# Fitting a nanobody to a DUF6922 domain

How can flexible loops cover an oily patch and also satisfy the charged and polar groups around it? That is the problem posed by this largely helical site on a DUF6922 domain-containing protein from the Parcubacteria group. The binder is a nanobody, with loops CDR1, CDR2 and CDR3. All structures and binding changes here come from computation, not measurement.

Target sequence: MQKLPQIFKSILWAHDFDKCDPEKMKKTIIIQALSYGTLDHWNWIRSFYGDAEITNILSSVPMTEIRSKTRALIETIFNFNDWNYAPRGSK

Starting nanobody: QVQLVESGGGLVQPRGSLRLSCAASGFISSILAISWYRQAPGKEREMVSTISLITDRTNYSDSVKGRFTISRDNAKNTVYLHMNSLKPEDTAVYYCNAKGPDDSPWGQGTQVTVSS

Residues are numbered sequentially along each chain, not by an antibody scheme. Each trial makes a replacement in the nanobody and is compared with the running best, initially the starting design.

## The loops over the hydrophobic patch

Q: G100 in CDR3 only grazes the target's L73. What does G100T do?

A: The variant is predicted to bind far worse, and no reliable bound arrangement emerges. The loop may need glycine's small size or its backbone freedom.

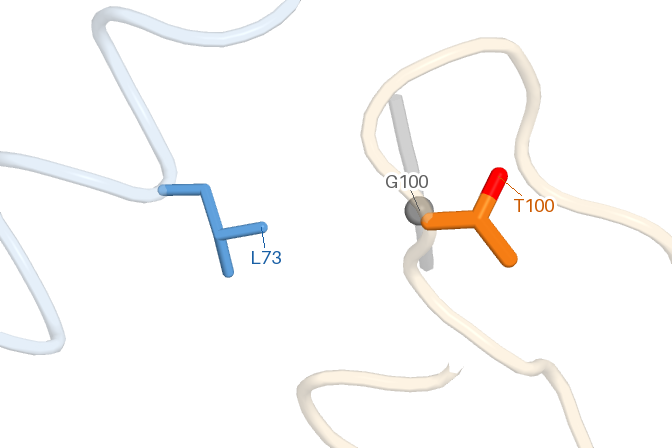
G100T near the target's L73, with the old side chain gray, the new one orange and target residues blue. Dashes in these pictures mark polar contacts in a single prediction; the text follows the consensus of the predictions, so the two can differ.

Q: P101 in CDR3 rests against the target's Y36, and its backbone hydrogen-bonds to the target's R67. How does P101Y fare?

A: Predicted binding is much weaker, with no dependable placement on the target. A large aromatic ring may not fit where the compact proline sits.

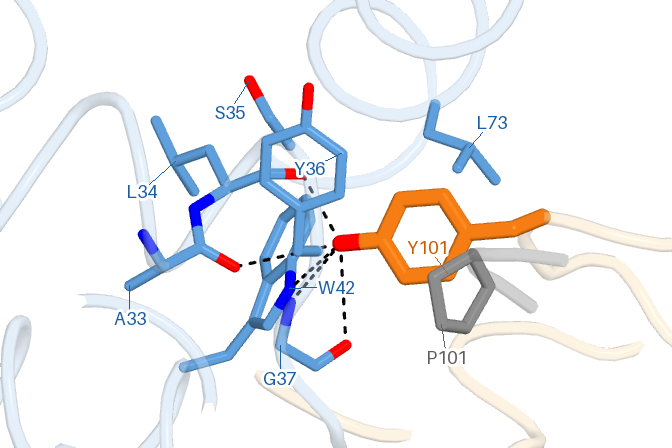
P101Y with target residues including S35, Y36, G37 and W42.

Q: L32 in CDR1 lies against the target's T38 and W42. What follows from L32V?

A: It is predicted to destabilize the complex greatly. The position of the binder becomes uncertain, perhaps because valine, shorter and branched next to the backbone, cannot fill leucine's space.

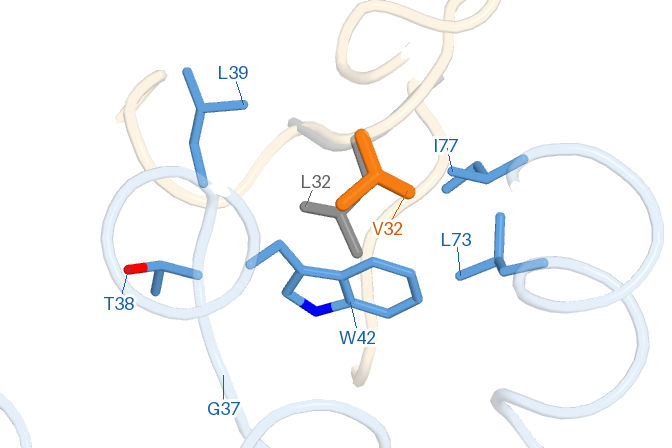
L32V laid onto the earlier design's pose, near the target's T38, L39 and W42.

Q: I54 in CDR2 touches the target's L39, W42, R46 and I77, with a backbone hydrogen bond to R46. What about I54P?

A: Predicted binding is about the same, and isoleucine stays. Proline keeps the hydrophobic partners and the backbone bond, but no longer packs against R46. Nearby, the binder's L53 gains the target's L39, while its T55 loses a hydrogen bond to the target's I77. Such shifts may roughly cancel.

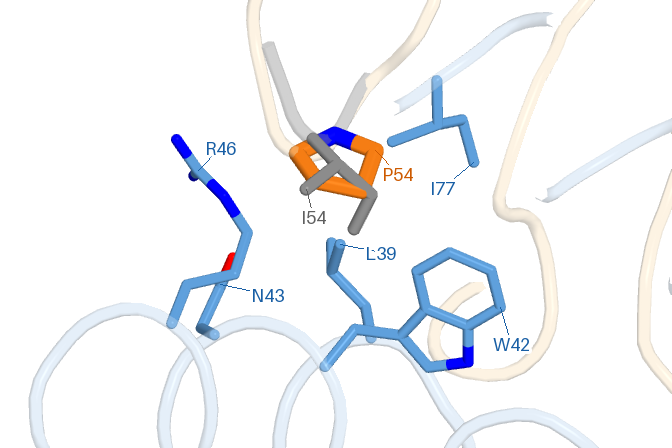
I54P among the target's L39, W42, R46 and I77.

Q: Back at G100, with its faint contact to the target's L73, what does G100L bring?

A: This variant is predicted to bind much worse and finds no convincing pose. Leucine and threonine differ in shape and polarity, so the likely difficulty is having a side chain here at all.

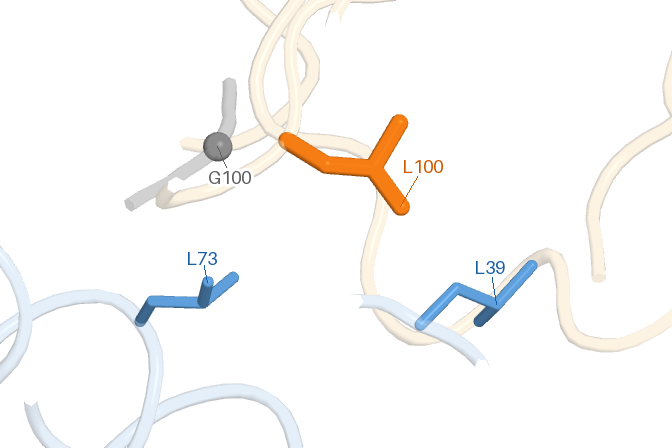
G100L near the target's L39 and L73.

## CDR3 beside the target's R67 and K69

Q: S104 in CDR3 makes no lasting contact with the target. Does S104D matter?

A: It is predicted to stabilize the complex, and it enters the running best. D104 forms a salt bridge with the target's K69, and the binder's G100 backbone gains a hydrogen bond to that lysine. Pairing opposite charges probably helps settle the loop.

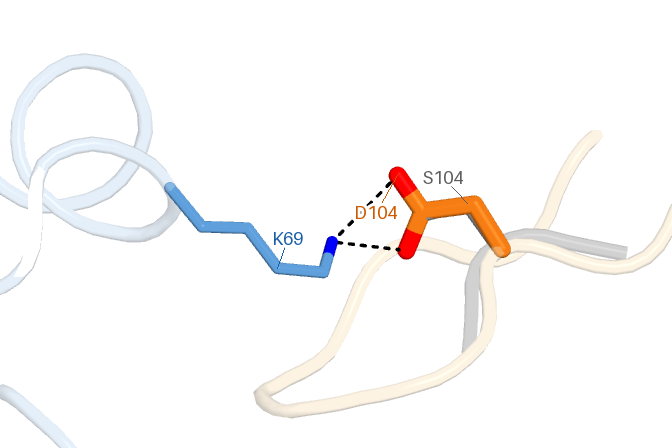
S104D beside the target's K69.

Q: P101 still meets the target's Y36 and bonds through its backbone to R67. How does P101L compare?

A: Predicted binding is weaker. Leucine touches the target's Y36 and G37, but its backbone now bonds to K69 instead of R67. The longer side chain may push the loop out of position.

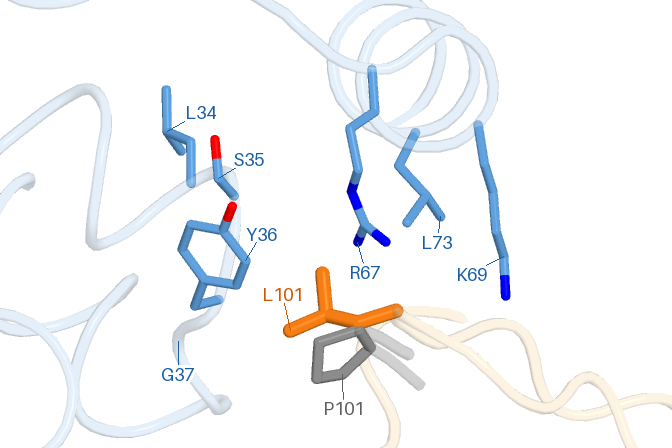
P101L with target residues including Y36, G37, R67 and K69.

## CDR1 and CDR3 across the site

Q: S29 in CDR1 makes a backbone-to-backbone hydrogen bond with the target's L39. What happens with S29N?

A: The variant is predicted to bind better and becomes the running best. N29 retains that bond and adds hydrogen bonds to the target's T38 and D40, including the D40 backbone. Its amide can both donate and accept, and seems to reach partners that serine cannot.

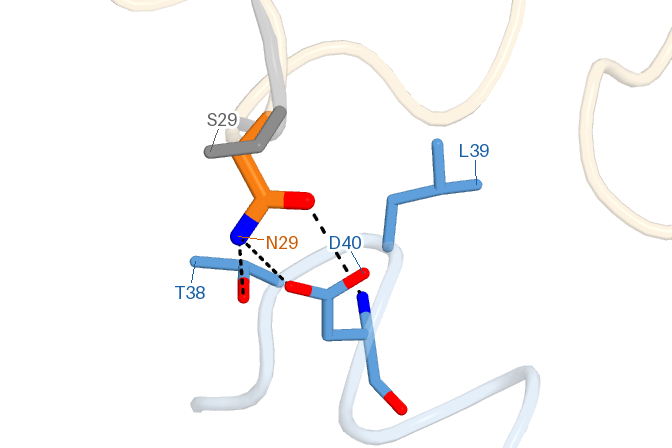
S29N beside the target's T38, L39 and D40.

Q: The G100 backbone now bonds to the target's K69. What does G100T do in this setting?

A: Again, predicted binding is far weaker. The bond to K69 survives, but the binder's K99 leaves the target's L73, and its N29 and T55 lose hydrogen bonds to the target backbone. Making room for threonine apparently disturbs all three loops.

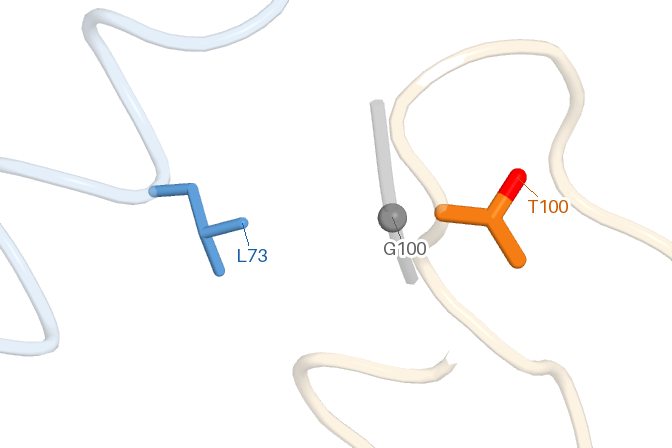
G100T near the target's L73.

Q: L32 now contacts the target's T38, L39 and W42. How does L32V fare here?

A: The replacement is predicted to destabilize the complex substantially. Valine keeps W42 but trades the target's T38 and L39 for L73 and I77. The binder's T55 loses its hold on I77, suggesting that the shorter side chain changes how the whole nanobody sits.

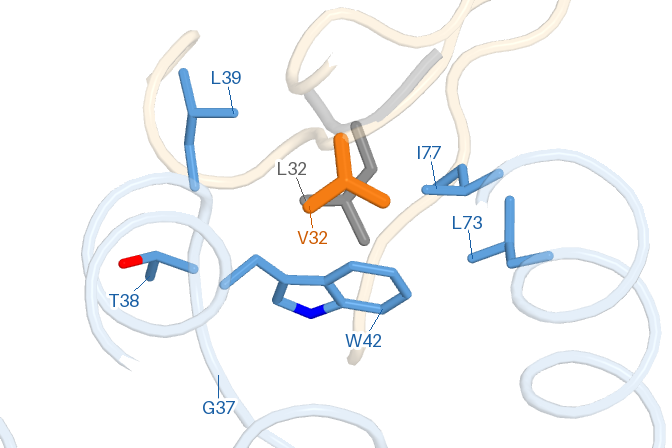
L32V among the target's T38, L39, W42, L73 and I77.

## CDR2 and CDR1 around the target's L39 and I77

Q: S52 in CDR2 just brushes the target's I77. What is the effect of S52F?

A: The variant is predicted to bind far worse. The ring does meet the target's T76 and I77, but the binder's N29 and T55 lose hydrogen bonds to the target backbone. Phenylalanine may act as a wedge, gaining local contact at the expense of the overall fit.

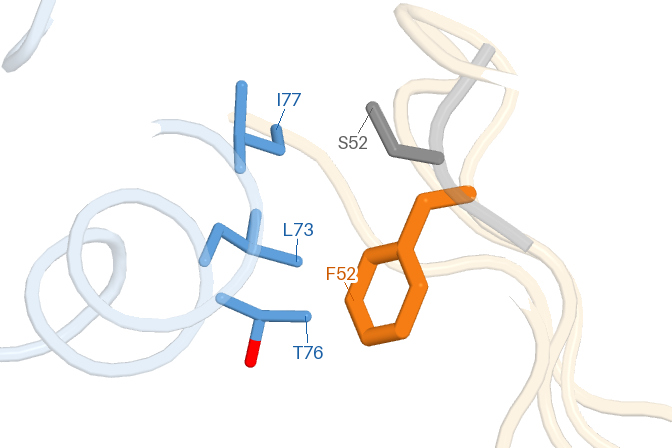
S52F near the target's L73, T76 and I77.

Q: N29 hydrogen-bonds to the target's T38 and D40, and through its backbone to L39. Where does N29E lead?

A: Predicted binding is weaker. Of these bonds, only the one to L39 remains, and the binder's D102 also loses its salt bridge to the target's R67. Glutamate lacks the amide's donor group and is probably repelled by the target's D40.

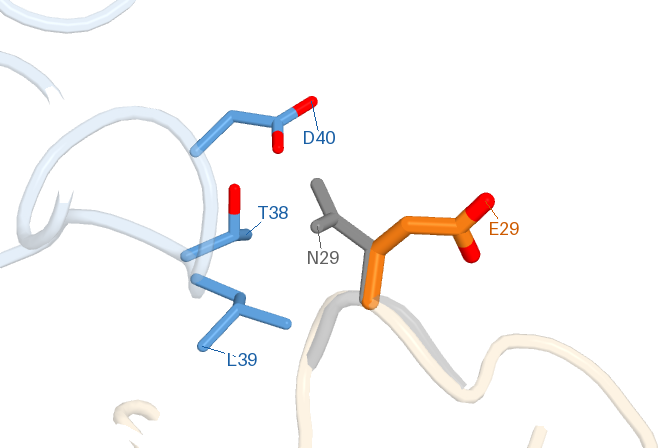
N29E beside the target's T38, L39 and D40.

Q: T55 in CDR2 nestles against the target's I77 and hydrogen-bonds to its backbone. What comes of T55G?

A: A large loss of binding is predicted. Glycine gives up both interactions and only skims the target's R46, while the binder's I54 loses its backbone bond to that arginine. Threonine's hydroxyl and methyl together probably steady the loop.

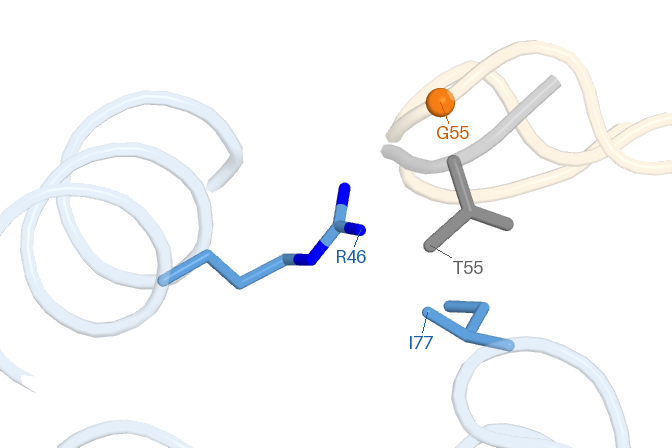
T55G near the target's R46 and I77.

Q: I54 still lies among the target's L39, W42, R46 and I77. What does I54V do?

A: It is predicted to stabilize the complex and joins the running best. Valine keeps the hydrophobic partners and the backbone bond to R46, without packing against that arginine. A slightly smaller side chain may fit more comfortably, though proline shows much the same contacts without a gain, so contacts alone do not explain this.

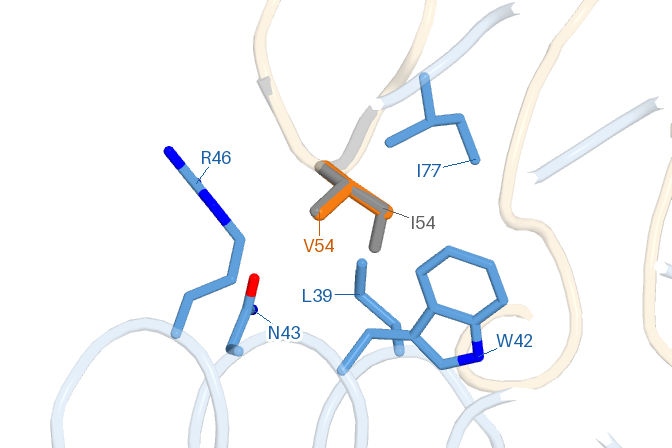
I54V among the target's L39, W42, R46 and I77.

Q: L32 now sits against the target's L39 and W42. What about L32Y?

A: The variant is predicted to bind much worse, with no trustworthy bound structure. Taken with valine, this suggests a space that suits leucine closely, leaving little room for a ring or its hydroxyl.

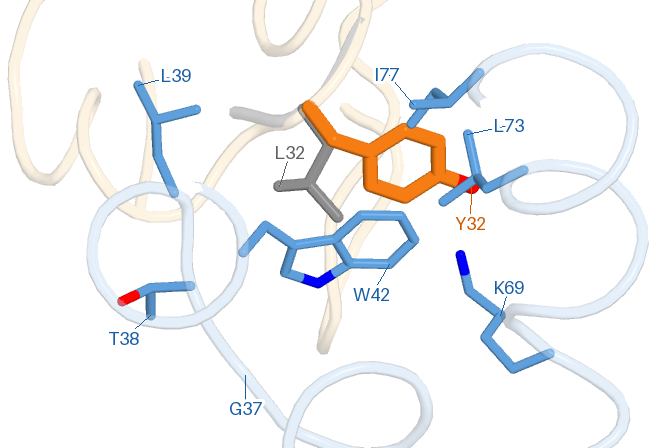
L32Y laid onto the earlier design's pose, near the target's L39, W42 and L73.

## The margins by the target's T76 and Y36

Q: T50 in CDR2 has only a glancing contact with the target's T76. How does T50S turn out?

A: Predicted binding is weaker, and serine has no persistent target contact. So faint an interaction hardly explains the drop; the missing methyl may also support the nanobody's own structure.

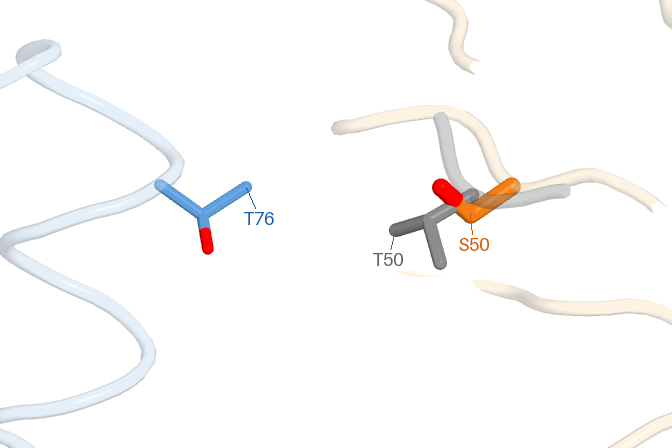
T50S near the target's T76.

Q: P101 continues to rest on the target's Y36, its backbone bonded to R67. What does P101T change?

A: Predicted binding is essentially unchanged, so proline stays. Threonine keeps both interactions, touches the target's S35 and hydrogen-bonds to the backbone of its Y36 and G37. These gains may be offset as the binder's D102 loses the target's R67 and its K99 loses L73. Compact residues seem to fit here more easily than leucine or tyrosine.

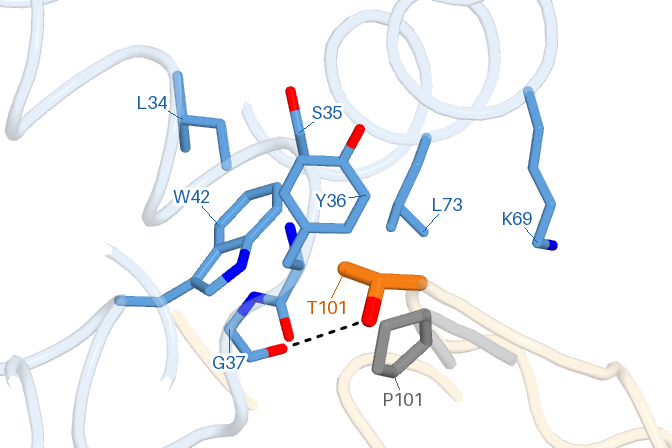
P101T with target residues including S35, Y36 and G37.

## The whole interface

The best design carries S29N+I54V+S104D. It is predicted to bind far better than the start, and its interface is modelled with confidence.

Final nanobody: QVQLVESGGGLVQPRGSLRLSCAASGFINSILAISWYRQAPGKEREMVSTISLVTDRTNYSDSVKGRFTISRDNAKNTVYLHMNSLKPEDTAVYYCNAKGPDDDPWGQGTQVTVSS

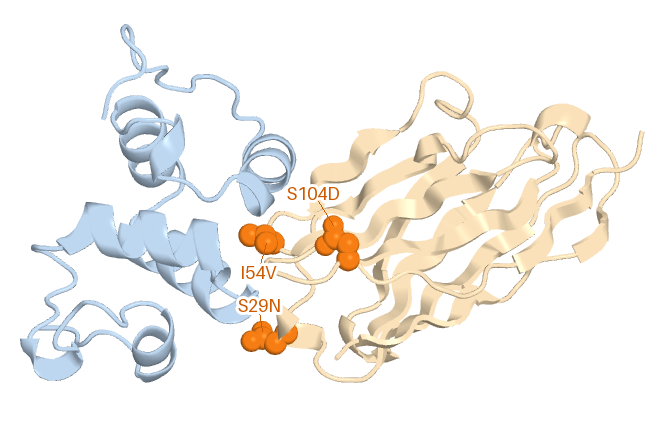
The final complex, with the target pale blue, the binder pale orange and side chains that differ from the start as orange spheres.

What does this target want? The predictions favor closely fitted aliphatic side chains over its L39, W42 and I77: leucine at binder position 32 and valine at 54. They favor threonine at 55, to touch the target's I77 and bond to its backbone, and threonine over serine at 50.

Around that core, they favor asparagine at binder position 29, facing the target's T38 and D40, and aspartate at 104, facing its K69. The binder's D102 pairs with the target's R67, although no trial replaces it. CDR3 does best with glycine at 100 and a compact proline or threonine at 101.

The predictions argue against added bulk at binder positions 52, 100 and 101, against shrinking or enlarging L32, against removing the side chain of T55, and against a negative charge beside the target's D40. A new contact appears useful only when the rest of the interface can stay in place.